Side-chain requirements of a minibinder against a Methylobacterium DUF6894 protein

The target was a DUF6894 domain-containing protein from Methylobacterium.

Target sequence: MPRYFIDTVDHVAVRDDEGTVLPDRAALRDLLRRTLTALLHDEGEETGVNDFTARAYDEDGRLVMLARASFHVVDP

Starting binder sequence: MSEEDVEELLRAVRKVMRIAEIPREGIPADEVVFPYTIEAPGFTADAVIRPEEDEVLADVRVRDREGNIYFLFLRKRPGEDSWRLE

Structure prediction before any mutation:
């Protein structure tokens, strides 16, 4: 089963040094989706822009998936 | 470290503690500890996160721009936004 290394970046870069073994790309996509939505939920103390990027790399160091999530409120 | 750097560090540690709580299907039995590297303009840190049944634990080693080393030990309940320093 492939191992993926996931970085998350907003203002501060966080790197997963051990990586996660997942059965396939669908599982990777689901993990990225769950990660970014959890971060958006937890960082919702302000009504401003929250923007998170997650990048997944394989064991060869290749970028295999990139995900972004953001939430924006515009006051009239 | 400045107060702004400390606040950013604590936010980053809270983020990694939350990420470590996310269930991963197909996880090998030996993946009970999650090491993270945190890089920010004012500091770098190495965090080891241990999610447990009743709490999430974090051991953090921080280096600021001047080379000073700090250690933090934090814990919180799973799924909660609050934590405490030890």
């Amino acid at each position: 089963m492939p191992r993926y290394f996931i970085d998350t970046v907003d203002h501060v870069a966080v790197r997963d040094d051990e990586g996660t073994v997942l059965p396939d790309r669908a599982a990777l996509r689901d993990l990225l989706r769950r990660t970014l939505t959890a971060l958006l939920h937890d960082e919702g103390e302000e009504t401003g822009v929250n923007d998170f990027t997650a990048r997944a790399y394989d064991e060869d160091g290749r970028l295999v998936m990139l995900a972004r999530a953001s939430f924006h409120v515009v006051d009239p | 470290m400045s107060e702004e750097d400390v606040e950013e560090l604590l936010r980053a540690v809270r983020k990694v503690m939350r990420i470590a709580e996310i269930p991963r299907e197909g996880i090998p039995a030996d993946e009970v500890v999650f090491p993270y590297t945190i890089e920010a303009p004012g500091f770098t840190a190495d965090a080891v996160i241990r999610p447990e049944e009743d709490e999430v634990l974090a051991d953090v080693r921080v280096r600021d721009r001047e080379g000073n080393i700090y250690f933090l030990f934090l814990r919180k309940r799973p799924g909660e936004d609050s934590w405490r320093l030890e």

All structures and effects on binding described here were computed predictions, and none was measured.

The first mutant combined E39->L and A40->D in the binder's first strand. E39 had paired its backbone with target A13 and formed a salt bridge with target R15, while A40 rested against target V12. The pair was predicted to be severely damaging, and no reliable binding arrangement emerged. Losing the salt bridge or placing a charge beside valine could each have been responsible.

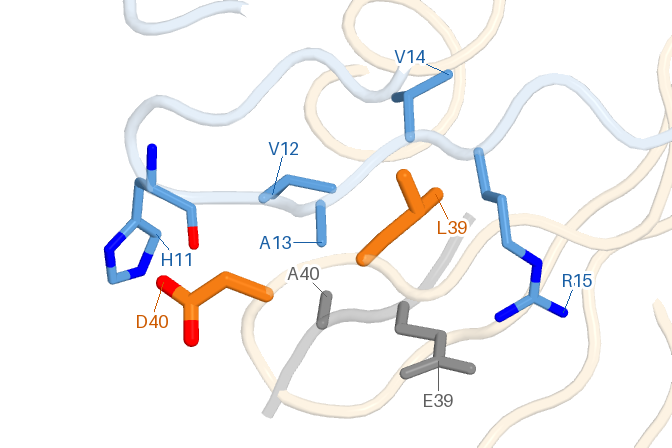
E39->L and A40->D overlaid on the parent's pose near target V12, A13 and R15, with old side chains gray, new ones orange and target residues blue. The close-ups each come from a single predicted structure, whose polar contacts are dashed; the text follows the consensus of the predictions, so the two can differ.

In the binder's first helix, R14->W and K15->E replaced the salt-bridge partners of target E43 and D10, respectively. K15 had also contacted target V12 and L39. Together they were predicted to destabilize the complex greatly, leaving its geometry uncertain. Stripping positive charge from this acidic region, and adding a carboxylate, probably worked against association.

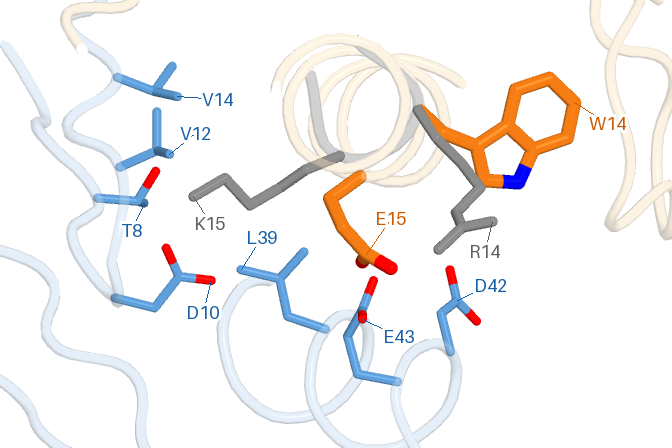
R14->W and K15->E on the parent's pose, with target D10, L39 and E43.

R14->Y again removed the partner of target E43, accompanied by I38->T at a strand residue that only grazed target V12, A13 and V14. The prediction was again severely damaging, with no dependable pose. Although both R14 mutants fared badly, neither isolated that residue, and a polar threonine might also have disturbed the binder's core.

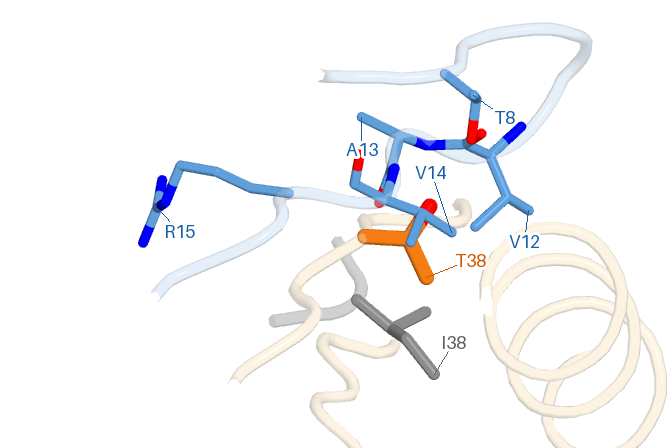
I38->T on the parent's pose, beside target V12, A13 and V14.

D81->I removed a binder carboxylate lying near target D42 and E45. It was predicted to be tolerated, without clear gain, and the parent was retained. The isoleucine made no consistent target contact, and the apparent repulsion had presumably cost little.

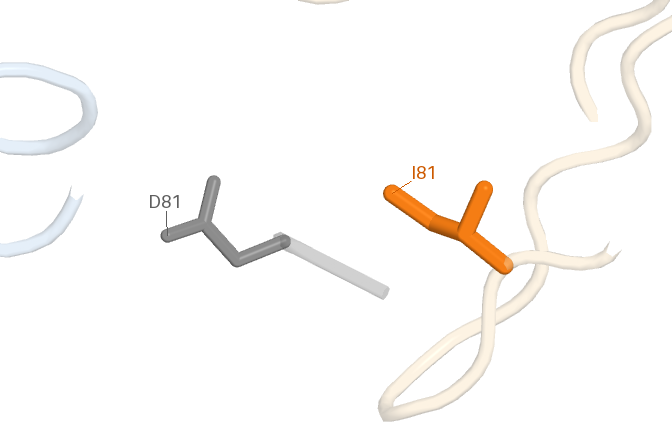
D81->I with the parent overlaid on the mutant's pose and no target residue close enough to draw.

I19->K altered a helix residue that lay against target T35 and L39. This was predicted to destabilize the complex. The lysine still touched T35 and hydrogen-bonded to target T8, but left L39, suggesting that a polar contact was poor compensation for the fit of isoleucine.

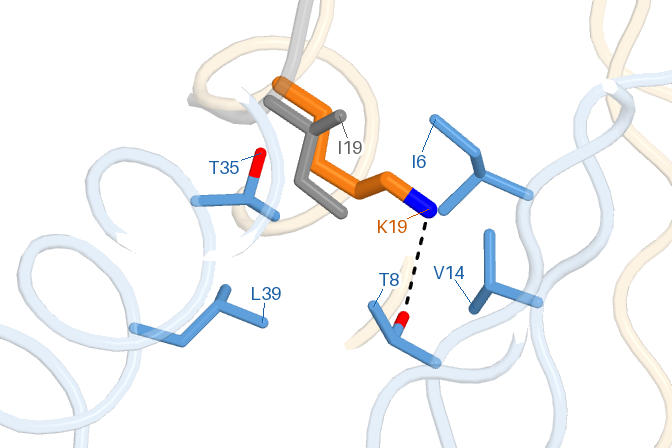
I19->K among target T8, T35 and L39.

A12->N enlarged a helix residue in marginal contact with target V12. The mutation was predicted to be damaging, and the binder could not be placed with confidence. So faint an original contact explained little, although asparagine generally favors helices less than alanine does.

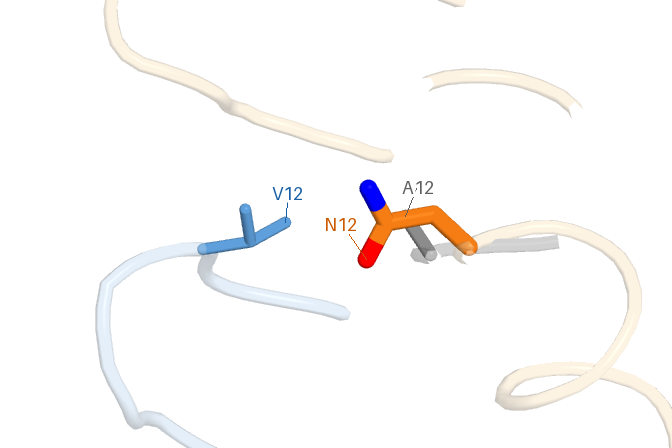
A12->N beside target V12.

A40->R revisited the strand alanine resting on target V12, this time alone. Destabilization was predicted, and no trustworthy pose was obtained. Like the earlier aspartate, arginine brought bulk and charge to a site that may have suited a small nonpolar group.

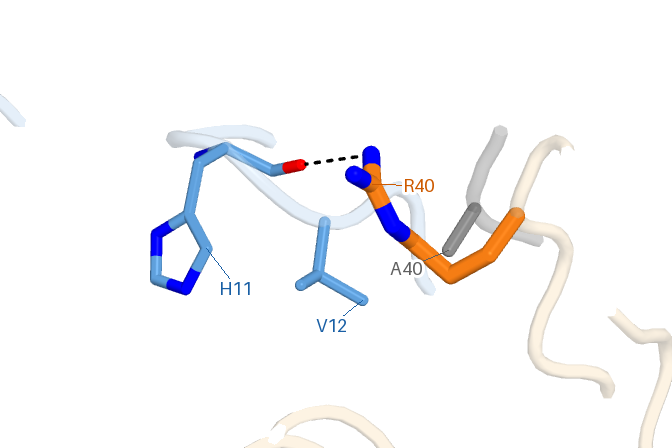
A40->R near target H11 and V12.

R18->W exchanged the helix arginine that bridged to target D42 for an aromatic residue. It too was predicted to be damaging, with the binding mode unresolved. The large, rigid indole may have been hard to accommodate against the target helix.

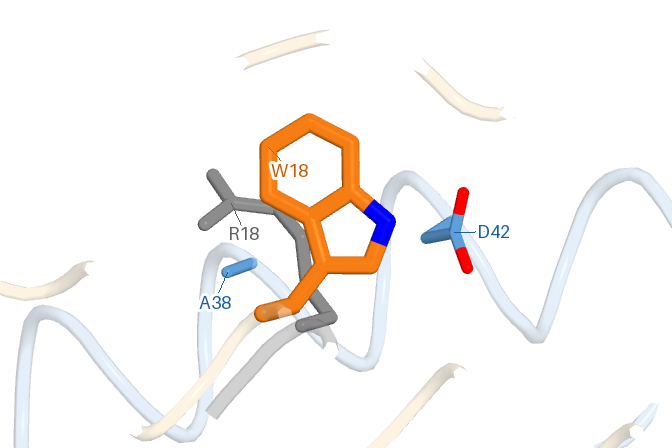
R18->W facing target A38 and D42.

E31->K and P41->I changed binder loop residues at the margins of the site, the former brushing target G19 and T20 and the latter target H11. The combination was predicted to destabilize the complex and gave no convincing pose. These slight contacts did not account for the result.

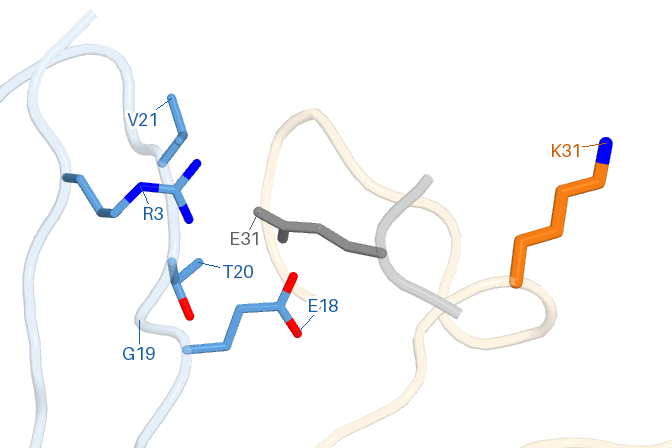
E31->K on the parent's pose, near target E18, G19 and T20.

The next mutant carried E8->M and R18->L. Binder E8 had hydrogen-bonded to target H11 and touched target V12, and R18 had paired with target D42. The mutations were predicted to be tolerated, but were not carried forward. M8 kept the V12 contact, L18 settled against target A38, L39 and D42, and binder R14 took up a salt bridge to D42. The arginine at 18 thus appeared replaceable in this setting, perhaps because leucine fitted where tryptophan had not.

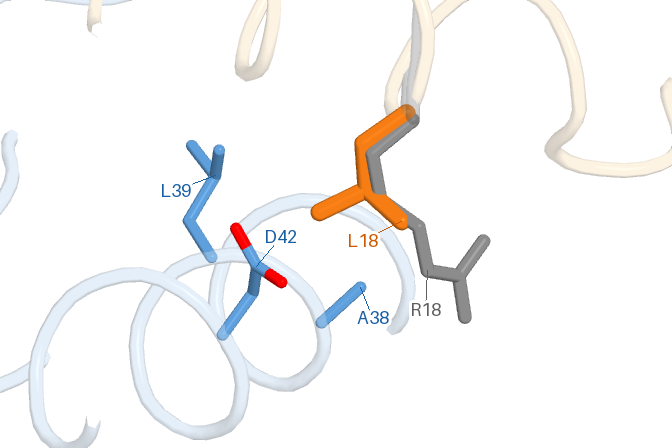
R18->L against target A38, L39 and D42.

D81->N neutralized the binder aspartate near target D42 and E45 while preserving its size. The predicted effect was negligible, and the parent stood. Asparagine only skimmed target D42 and E46, supporting the view that position 81 contributed little.

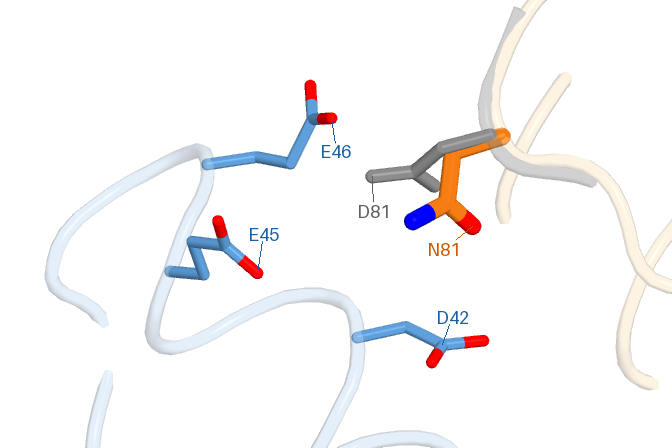
D81->N near target D42, E45 and E46.

E31->D shortened the loop residue bordering target G19 and T20, while P35->E replaced a strand proline that shared a backbone hydrogen bond with target D17 and touched both D17 and E18. This pair was predicted to be advantageous and became the parent. D31 had no persistent target contact, whereas E35 kept the backbone bond but brought a like charge near E18. Elsewhere, binder E25 met target P23. Removing proline may have eased the strand's geometry, but neither mutation could be credited separately.

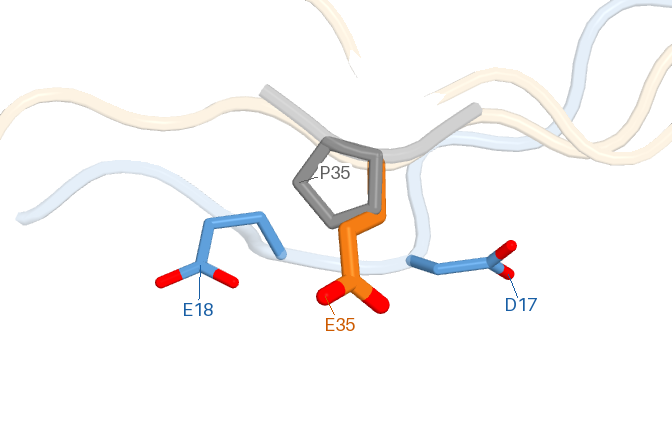
P35->E beside target D17 and E18.

R24->Y and E35->D were then introduced together. Binder R24 had hydrogen-bonded to target T20 and leaned on target L31, while E35 paired with the backbone of target D17. The mutant was predicted to be less stable as a complex. Y24 lost steady contact with the target, the backbone bond from binder P23 to target R34 disappeared, and E25 left target P23. D35 added a backbone bond to target E18 but held its charge near D17. Either the loosened helix end or that repulsion could have contributed.

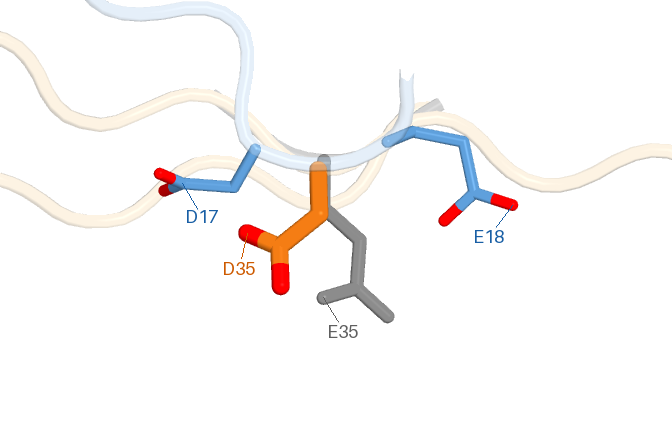
E35->D beside target D17 and E18.

E35->L removed the binder charge next to target E18, at the residue paired with target D17. It was predicted to stabilize the complex and was carried forward. Leucine preserved the backbone bond and lay against both acidic residues, probably restoring side-chain contact without repulsion. The gain came even though binder E25 shifted from target P23 toward the like-charged target D30.

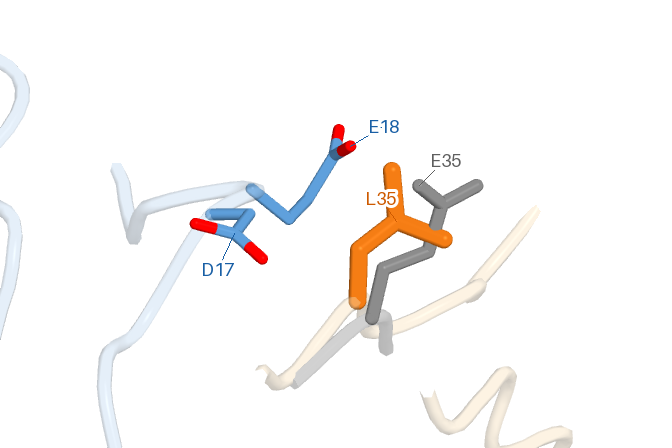
E35->L with target D17 and E18.

Y36->I replaced the neighboring binder aromatic, which spanned target V14 and D16. Severe destabilization was predicted. Isoleucine reached only V14, and binder V16, I22 and L35 lost side-chain contacts with target V14, L31 and D17, respectively. New contacts from binder K15 and the L35 backbone did not compensate, suggesting that the ring had helped seat both helix and strand.

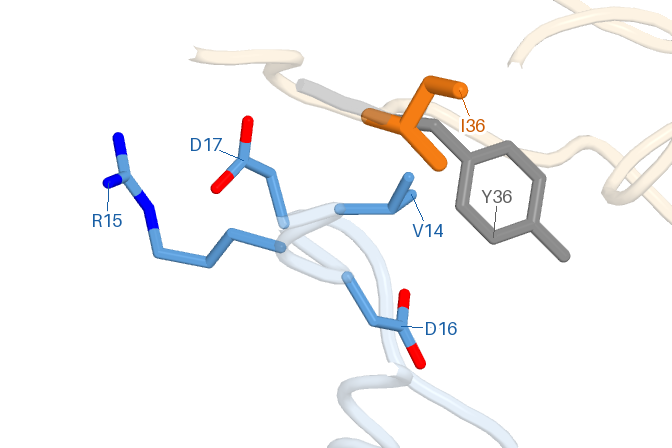
Y36->I near target V14 and D16.

T37->V substituted a methyl group for the hydroxyl of a strand residue hydrogen-bonded to target R15 and D17. The mutation was predicted to be damaging. Valine retained backbone pairing and side-chain contact with R15, but the other hydrogen bonds were lost. Since the two residues have nearly the same shape, the hydroxyl was the likely difference.

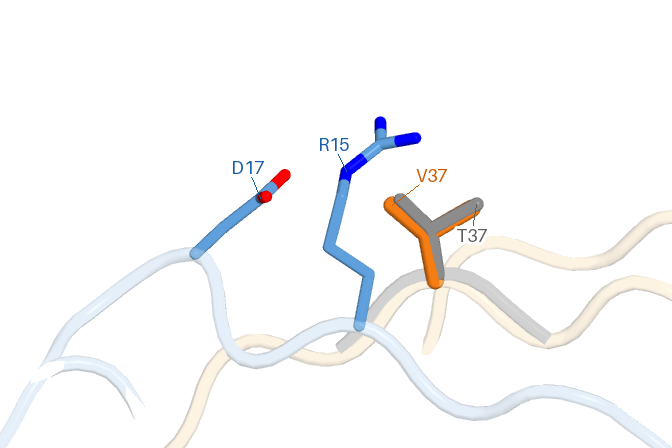
T37->V with target R15 and D17.

P23->T changed a proline late in the binder's first helix, whose backbone had bonded to target R34. This was predicted to be advantageous, and the mutant became the parent. Threonine nestled against target T20 and L31, taking over contacts from binder R24 and I22. The backbone of I22 now bonded to R34, and binder E25 formed a salt bridge with it. Replacing proline apparently let the helix end engage this arginine more fully.

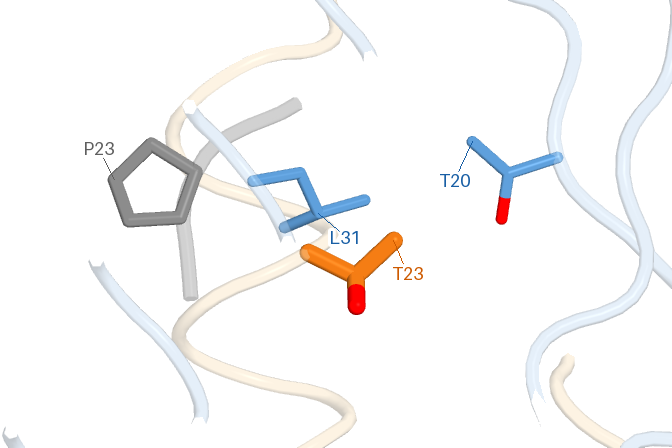
P23->T near target T20 and L31, with the parent overlaid on the mutant's pose.

I19->F placed a ring at the helix position contacting target T35 and L39. It was predicted to be strongly damaging. Phenylalanine kept those contacts and reached target T8, but binder I22 lost T35 and binder E8 lost its hydrogen bond to target H11. The extra bulk probably displaced the helix. Taken with the lysine mutant, this implied that the site selected for shape as well as hydrophobicity.

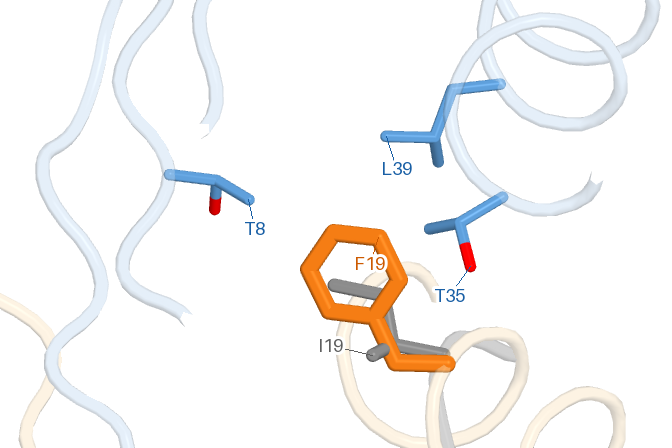
I19->F among target T8, T35 and L39.

The best design overall therefore carried P23->T, E31->D and P35->L, the last reached by way of glutamate. Its complex was confidently modelled and predicted to be much more stable than the starting one.

Final binder sequence: MSEEDVEELLRAVRKVMRIAEITREGIPADDVVFLYTIEAPGFTADAVIRPEEDEVLADVRVRDREGNIYFLFLRKRPGEDSWRLE

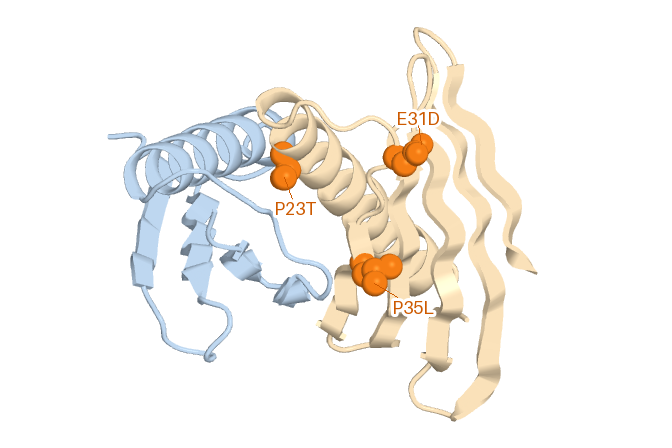
The final complex, with the target pale blue, the binder pale orange and side chains differing from the start as orange spheres.

The predictions favored a binder that paired a strand with target A13, R15 and D17 and laid a helix across target L31, R34, T35 and L39. Along the binder strand, they favored an uncharged leucine at 35, the reach of tyrosine at 36, a hydroxyl at 37 and a small alanine at 40. E39 supplied a salt bridge to target R15, though it was never tested alone. In the binder helix, position 19 preferred isoleucine, and threonine rather than proline at 23 accompanied better engagement of target R34. K15 and R18 complemented target D10 and D42, and the basic pair R14 and K15 appeared worth keeping, although leucine at 18 was tolerated alongside methionine at 8. Binder position 81 was indifferent to the changes tried. The predictions argued against bulky rings at binder positions 18 and 19, charge at 19 or 40, asparagine at 12, and acidic side chains facing target D17 and E18.